Q: The target is the SMI1-KNR4 cell-wall protein from Lentzea: MDLVDTWRALLGDVGKPAPQVDWAAVEAELGTALPADYRVLAENYPGLDIGQFLSVFHPVSSGPDEFSLREFAEQTLGNLRKLREDVPGLIPHPLHPEPGGVLPWGVTDNNDFLCWLRKGEPDEWPVVVTSVHEWWVHEGNMQSFLVGVLKREIVCPLFPDDFPDEDVVVESV

The starting binder is a nanobody, with both chains numbered sequentially: QVQLVESGGGLVQPGRSLRLSCAASGYYLSFIKLAWYRQAPGKQRELVASIGRRGRTDYADSVKGRFTISRDNGKNTVYLQMNSLKPEDTAVYYCNVDDTDYWGQGTQVTVSS

A model of the two together, with the target as the first chain:
């Protein structure tokens, strides 16, 4: 299955079109190219809320009260930098835009942050999940992470045992 | 340094209202589940109310219908509106980023005739 077919099989129809994305502008503002699996997701889906638990940010916010990927990443990285300053050794990875730094793209209702770990080429970036006191690395890309979690083929130790339920609902933001 | 500062407590008569505020500095609250806790003398600290990133709220049964949690991400602040106060609401009230070790000094609420 190609990238788009995999996303559609996993996520279904959320009843709202994806906003248009100016990728050159998005990547310039973030200071990095982004993985193909995320770009295909963002071209086909708006921001997502999965199981009323896991939010995936889109490059284009759905409104003034919603955050874009850039806004979410900047604020989350700002918080992580402050925590790193306050508690030496708490953050075991560099923080974007530092080389090899984590770049946040999602959050859970339990304050877990989902990030790319920018090691290697964008399409090879693994996913990092963190509650800040705990850090876990999925050795695969964002699509493989979400497929694995939502099909219960991988277990993220930071997530509660009841996520996802068998009839997980995917909604637009 | 991350700081959470609670304010708005005081001494009030039963049936009156108070509004508590918690402002954060050095930390953005916008994406964070936030909570109010309280601790009465000789009691364990208990969850009073929580509010999620998207505004979903949850309340302890003892305060449901009387207390309202809200957030203002522009002011980096969480609020607790406390109506119809009762003597059993007497406690020190703390805000917290849910599941973190960051706690402020708290604000005392005393409900007494």
């Amino acid at each position: 299955m190609d990238l788009v077919d995999t996303w559609r099989a996993l996520l279904g129809d959320v009843g709202k079109p994806a906003p248009q994305v100016d990728w050159a502008a998005v990547e310039a503002e973030l200071g990095t190219a982004l993985p193909a699996d995320y770009r295909v997701l963002a071209e086909n889906y708006p921001g997502l809320d999965i199981g009323q638990f896991l939010s995936v940010f889109h490059p284009v916010s759905s409104g003034p009260d919603e955050f874009s990927l850039r806004e979410f990443a900047e604020q989350t990285l700002g918080n992580l930098r402050k925590l790193r300053e306050d508690v030496p050794g708490l953050i075991p990875h560099p923080l974007h835009p530092e080389p090899g730094g984590v770049l946040p793209w999602g959050v859970t209702d339990n304050n877990d942050f989902l990030c790319w770990l920018r090691k290697g080429e964008p399409d090879e970036w693994p996913v990092v999940v963190t509650s800040v006191h705990e850090w876990w690395v999925h050795e695969g890309n964002m699509q493989s992470f979400l497929v694995g979690v939502l099909k219960r083929e991988i277990v993220c130790p930071l997530f509660p045992d009841d996520f996802p339920d068998e009839d997980v609902v995917v909604e637009s933001v | 340094q991350v700081q959470l500062v609670e304010s708005g407590g005081g001494l009030v008569q039963p049936g009156r209202s108070l509004r508590l505020s918690c402002a954060a500095s050095g930390y953005y609250l916008s994406f964070i589940k936030l909570a109010w806790y309280r601790q009465a003398p000789g009691k364990q600290r208990e969850l009073v109310a929580s509010i999620g990133r998207r505004g979903r709220t949850d309340y302890a049964d003892s305060v449901k219908g009387r207390f309202t949690i809200s957030r203002d991400n522009g002011k980096n602040t969480v609020y607790l509106q406390m109506n119809s106060l009762k003597p059993e609401d007497t406690a020190v009230y703390y805000c917290n980023v849910d599941d973190t070790d960051y706690w402020g000094q708290g604000t005392q609420v005393t409900v007494s005739s």

A: All structures and outcomes here come from predictions, not from measurements.

Q: Binder Y27 rests on target N79 and L83, binder F31 sits among target F57, F67, F72 and Q75, and binder D101 grazes target H133. Does Y27R+F31W+D101S improve complementarity at the interface?

A: No, predicted binding worsens sharply, and the mutant has no reliable placement on the target. A charge beside target L83 or a larger ring among the phenylalanines could be responsible, but the three mutations cannot be separated.

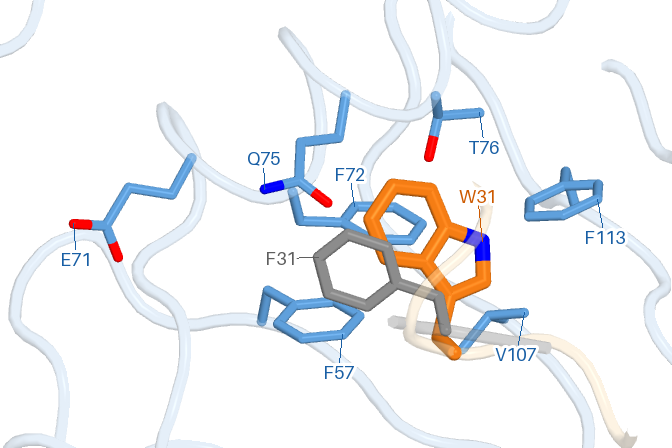
F31W is overlaid on the starting pose near target F57, F72 and Q75, with the old side chain gray, the new one orange and target residues blue. Each close-up shows one of several predicted models, with close polar atoms joined by dashes; the discussion ignores those that don't recur across predictions.

Q: In the binder's CDR2, R53 lies against target V107. Does R53Q disrupt association?

A: Yes, association is predicted to be severely disrupted, with no dependable bound arrangement. Glutamine is shorter and neutral, so arginine's reach, its charge or both may matter on this acidic target.

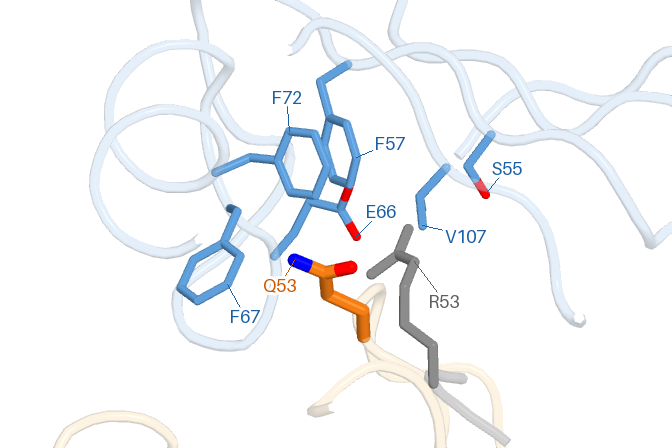
R53Q is shown with target S55, F57, E66 and V107.

Q: Binder Y27, in CDR1, leans on the target's helical residues N79 and L83. What happens to binding in the Y27D mutant?

A: It likely goes far down, and no convincing complex emerges. A short, charged aspartate is probably a poor substitute for a ring that covers a leucine.

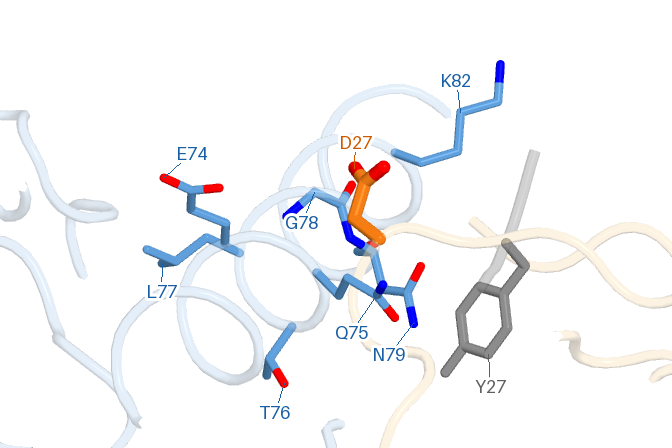
Y27D is overlaid on the starting pose near target Q75, N79 and K82.

Q: I'm worried Y27S might wreck binding, since it replaces that same ring on target N79 and L83. Should I be?

A: Yes, binding is predicted to worsen greatly, leaving the binder's position uncertain. Serine is neutral, which suggests that losing the large side chain is harmful even without an added charge.

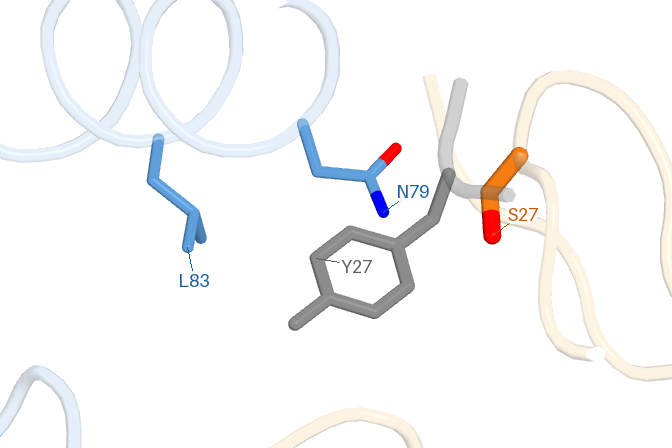
Y27S is shown beside target N79 and L83.

Q: Binder R54, in CDR2, forms a salt bridge with target D49. Does R54W improve complementarity?

A: No, modelled binding is much worse, with no trustworthy new contacts to inspect. Tryptophan cannot form a salt bridge, and its rigid bulk may also fit poorly.

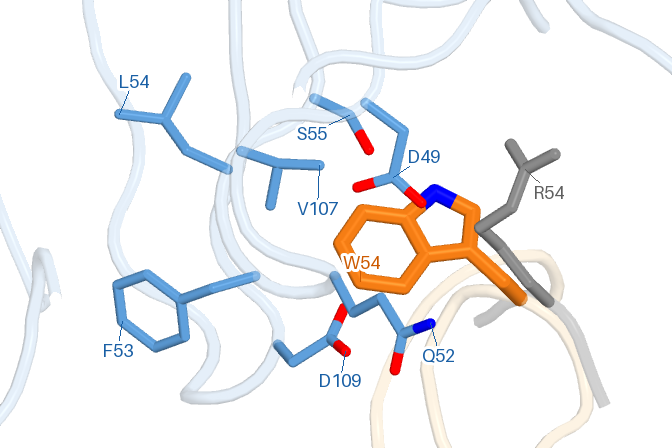
R54W is overlaid on the starting pose near target D49, Q52 and D109.

Q: Y27F removes the hydroxyl from the binder ring that meets target N79 and L83. Does it disrupt association?

A: No, predicted association is essentially unaffected. Phenylalanine rests on the same target residues, so the ring appears to matter and the hydroxyl seems dispensable. With no clear gain, the starting design remains the template, the best design so far.

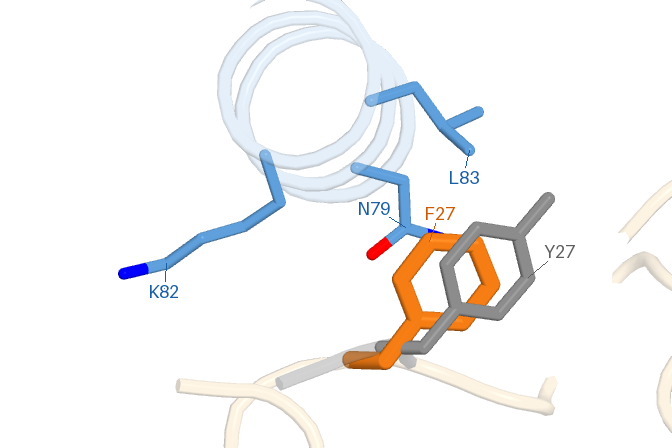
Y27F is shown with target N79, K82 and L83.

Q: Binder Y28 lies along target Q75 and N79, and its backbone hydrogen-bonds to the latter. What happens to binding in Y27S+Y28S+R54F, which also replaces the ring on target L83 and the partner of target D49?

A: It likely drops steeply, and the mutant cannot be placed with confidence. Y27S is already very damaging alone, so this says little about the other two mutations.

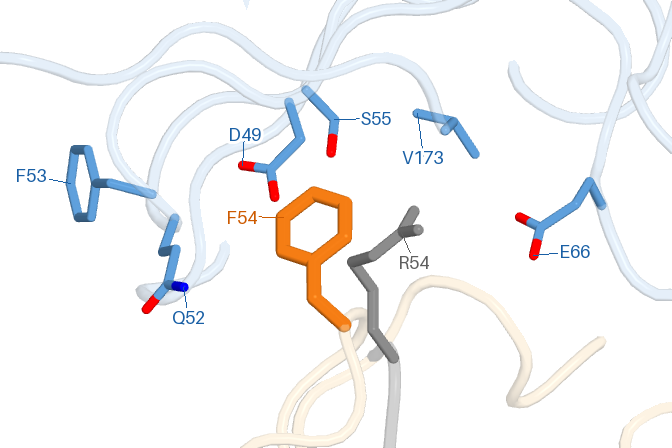
R54F is shown near target D49, Q52 and E66.

Q: Binder F31 fills the target's phenylalanine cluster, binder K33 makes a backbone hydrogen bond to target N111, and binder D98 brushes that asparagine. Should I worry that F31Q+K33Y+D98E might wreck binding?

A: Yes, binding is predicted to be far worse, with no well-defined complex. A polar glutamine among aromatic rings is a plausible cause, though either accompanying mutation could contribute.

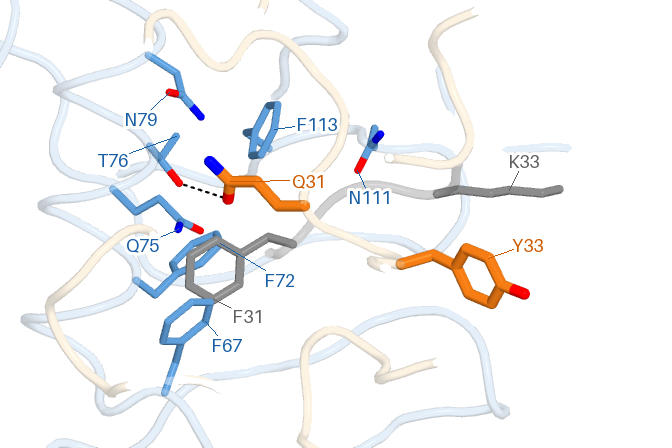
F31Q and K33Y are shown with target F67, F72, Q75 and N111.

Q: Binder R56 pairs with target D109 and hydrogen-bonds to the backbone of target Q52. Does Y27E+F31W+R56H, which also changes the rings facing target L83 and F72, improve complementarity?

A: No, computed binding worsens greatly, and the docking is unreliable. Y27E resembles the harmful Y27D, and a mostly neutral histidine would probably lose the salt bridge. The effect of F31W itself remains unknown.

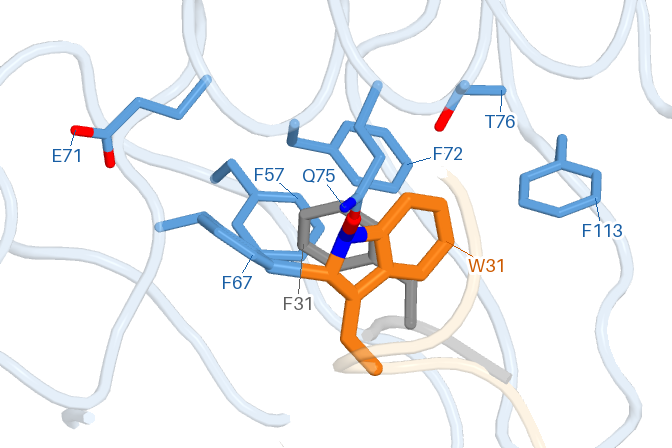
F31W is shown among target F57, F67, F72 and F113.

Q: Binder G26 skims target K82, while binder R53 and Y102 rest on target V107 and L83, respectively. Does G26Y+R53S+Y102F disrupt association?

A: Yes, predicted association weakens, and the binder shifts. Its S53 hydrogen-bonds to target D109 through backbone and side chain, its Y26 only grazes target L83 and V87, and its F102 has no consistent partner. Binder K33 and R54 gain packing against target D109 and S55, respectively, but the salt bridge to target D49 disappears. The gains apparently fail to cover the losses, though no single mutation can be blamed.

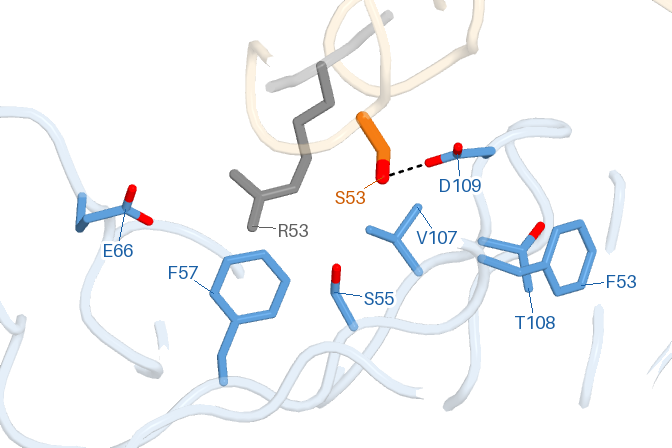
R53S is shown with target S55, V107 and D109.

Q: Binder S30, in CDR1, touches target F67 and hydrogen-bonds to target Q75. What happens to binding in the S30T mutant?

A: It likely goes up, and S30T joins the template. Threonine makes the same contacts, so they do not explain the gain. Its extra methyl may fit more snugly against target F67 or steady the loop.

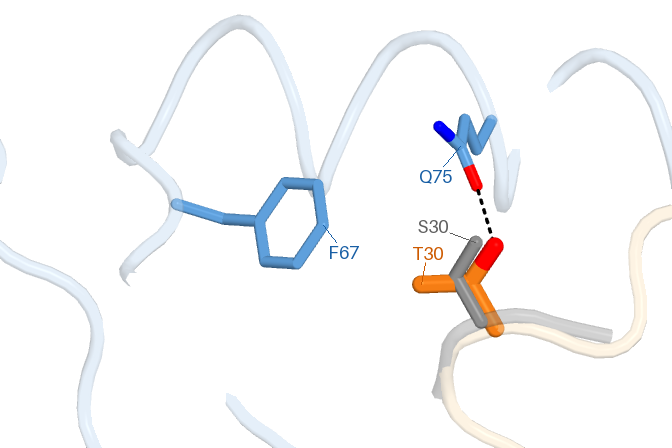
S30T is shown beside target F67 and Q75.

Q: Binder Y28 lies against target Q75 and N79. I'm worried Y28W might wreck binding. Should I be?

A: Yes, binding is predicted to fall far below the new template's, with no credible bound position. Being aromatic is apparently not enough here, and the larger ring may sit badly against the polar helix surface.

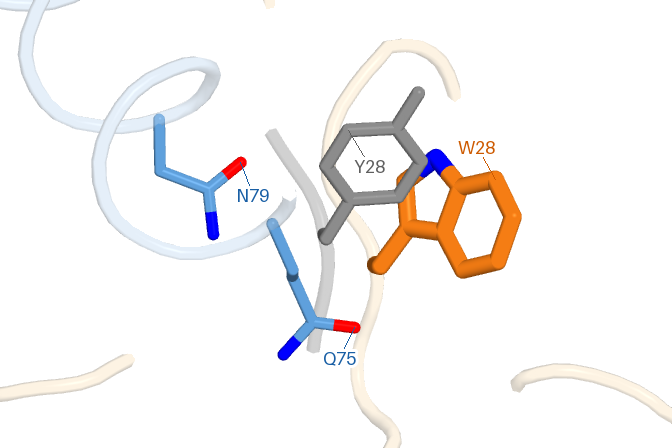
Y28W is shown beside target Q75 and N79.

Q: Does Y28L, replacing the same tyrosine on target Q75 and N79, improve complementarity?

A: No, expected binding worsens drastically, and again the complex is uncertain. Excess size cannot be the whole story, since leucine is smaller. Its branched, nonpolar shape may be a poor match for these two amides.

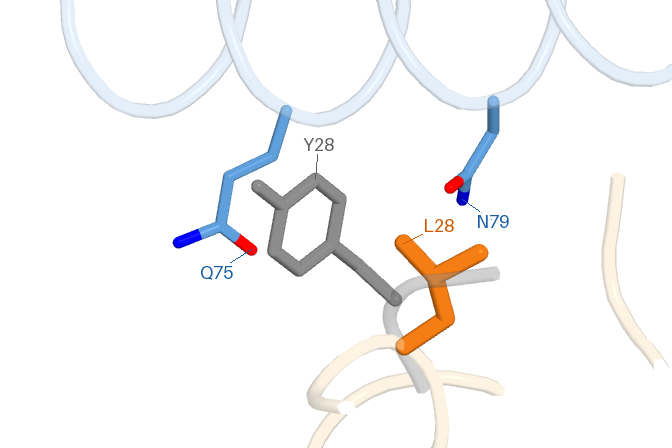
Y28L is overlaid on the template's pose beside target Q75 and N79.

Q: Binder I32, in CDR1, nestles against target N111 and F113. Does I32V disrupt association?

A: No, association is predicted to strengthen, so the template now carries S30T+I32V. Valine keeps target N111 but gives up F113. Meanwhile, binder R53 gains hydrogen bonds to the backbones of target V107 and T108, and presses against the latter. The smaller side chain may let CDR2 settle more closely.

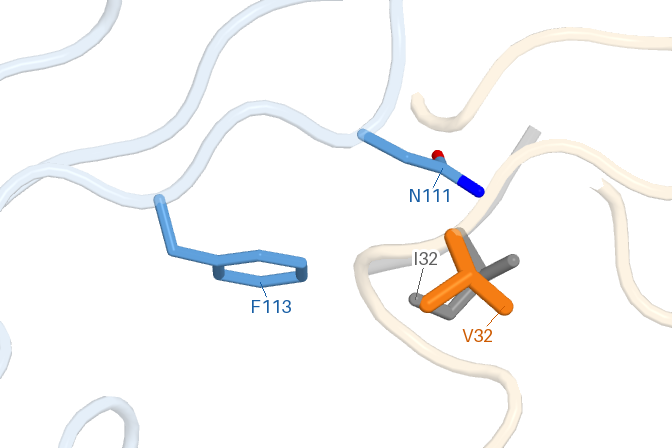
I32V is shown with target N111 and F113.

Q: In this template, binder R54 forms salt bridges with target D49 and D109, and both touches target Q52 and hydrogen-bonds to its backbone. What happens to binding in the R54I mutant?

A: It likely goes down a long way. Isoleucine lies against target Q52 and F53 and makes a backbone hydrogen bond to target D109, but the salt bridges vanish. Binder R53 gains contacts with target F57 and D109 while losing its bonds to the backbones of target F53, V107 and T108. Together with R54W, this suggests that hydrophobic contact cannot replace the positive charge.

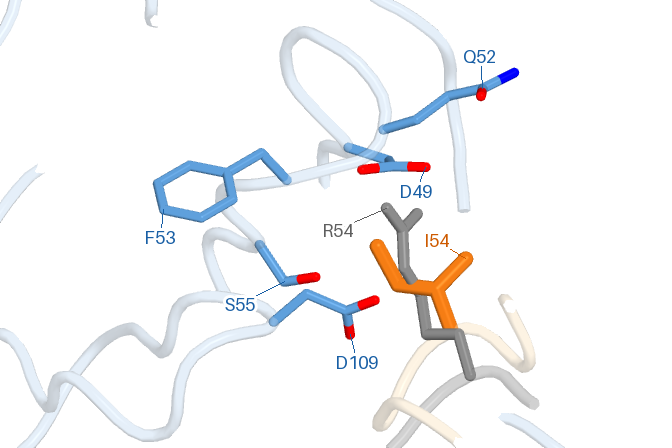
R54I is shown with target D49, Q52, F53 and D109.

Q: Y28S puts a small polar side chain where the binder's tyrosine covers target Q75 and N79. Should I be worried about binding?

A: Yes, it is predicted to worsen. Serine hydrogen-bonds to target Q75 and keeps the backbone bond to target N79, but the ring's packing is gone. Binder V2 also loses target K82, and binder R53 loses its bonds to the backbones of target F53 and V107. The new hydrogen bond seems to compensate only partly.

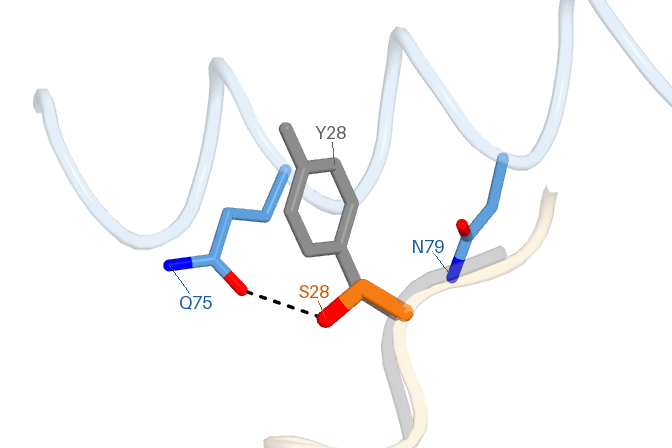
Y28S is shown beside target Q75 and N79.

Q: Binder K33 in CDR1 and D98 in CDR3 both hydrogen-bond to target N111 through their backbones, and binder Y28 still covers target Q75 and N79. Does Y28S+K33R+D98V improve complementarity?

A: Yes, predicted binding improves, and all three mutations enter the template. Binder R33 adds a salt bridge to target D109 and a hydrogen bond to its backbone, and both bonds to target N111 survive. Binder S28 sits against target Q75, hydrogen-bonds to it and retains the backbone bond to target N79. However, binder T30 loses its bond to target Q75, and binder R53 loses those to target F53 and V107.

Since Y28S alone hurts this same template, the rescue presumably comes from K33R, D98V or both. The new salt bridge and the removal of a negative charge near an acidic target are both plausible reasons.

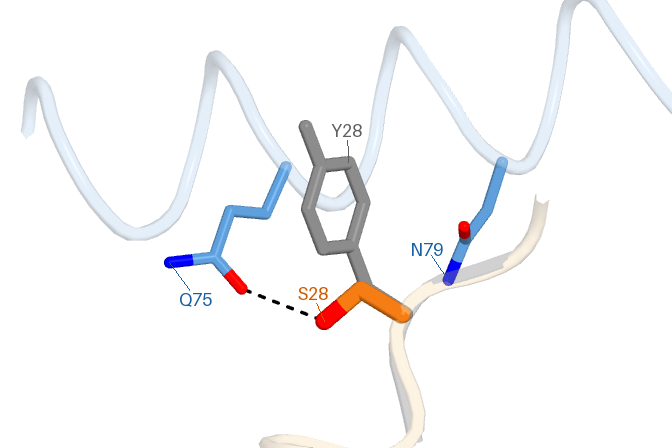
Y28S, within the triple mutant, is shown with target Q75 and N79.

Q: Binder G26, in CDR1, makes only glancing contact with target K82. Does G26Y disrupt association?

A: Yes, modelled association weakens, so the template keeps glycine. Tyrosine also just grazes target K82, and the contacts do not explain the loss. Glycine may allow a loop shape that tyrosine resists.

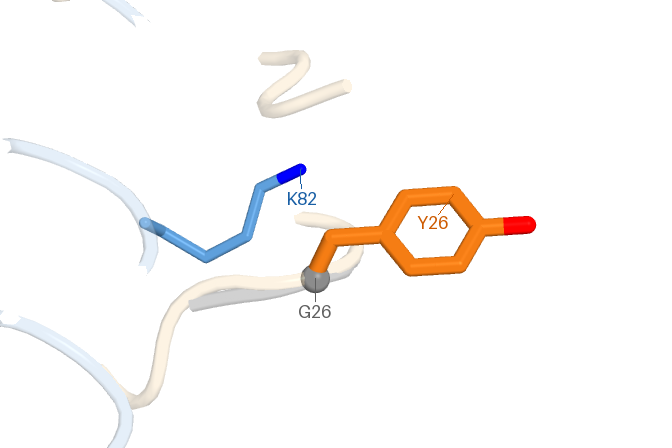
G26Y is shown beside target K82.

Q: Which design comes out best overall?

A: Y28S+S30T+I32V+K33R+D98V has a confidently modelled interface and is predicted to bind far better than the start. Its sequence is: QVQLVESGGGLVQPGRSLRLSCAASGYSLTFVRLAWYRQAPGKQRELVASIGRRGRTDYADSVKGRFTISRDNGKNTVYLQMNSLKPEDTAVYYCNVVDTDYWGQGTQVTVSS

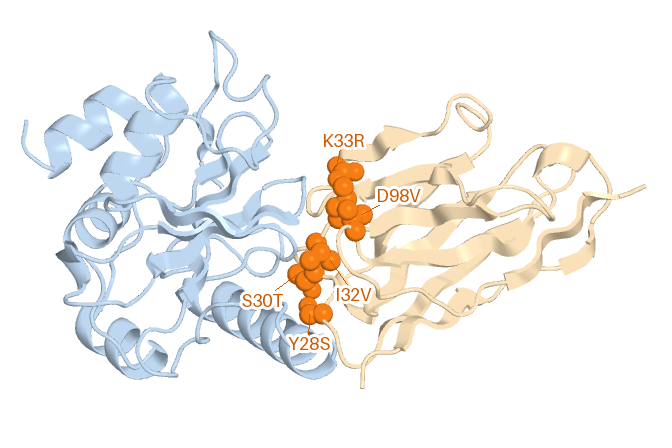
The whole final complex is shown with the target pale blue, the binder pale orange and the side chains that differ from the start as orange spheres.

Q: What does this target want from a binder?

A: In CDR1, the predictions favor tyrosine or phenylalanine at binder position 27, against target N79 and L83. They also favor threonine at 30 beside target F67, valine at 32 beside target N111, and glycine over tyrosine at 26. Binder F31 among target F57, F67 and F72 looks worth keeping, although it is never changed alone. At binder position 28, tyrosine beats each single replacement, and serine comes out ahead only alongside K33R+D98V.

Around the target's acidic residues, the predictions favor arginines. In the final model, binder R33 and R56 pair with target D109, though neither is tested alone. Binder R54 now pairs with target E66, and binder R53 lies on target F57 and V107 while hydrogen-bonding to target S55. In CDR3, binder V98 and D99 make backbone bonds to target N111 and H133, while binder T100 and Y102 cover target L83, with that tyrosine also bonding to target K82 and D86.

The binder changes to avoid, according to the predictions, are small or acidic residues at 27, tryptophan or leucine at 28, glutamine at 53 and hydrophobic replacements for R54.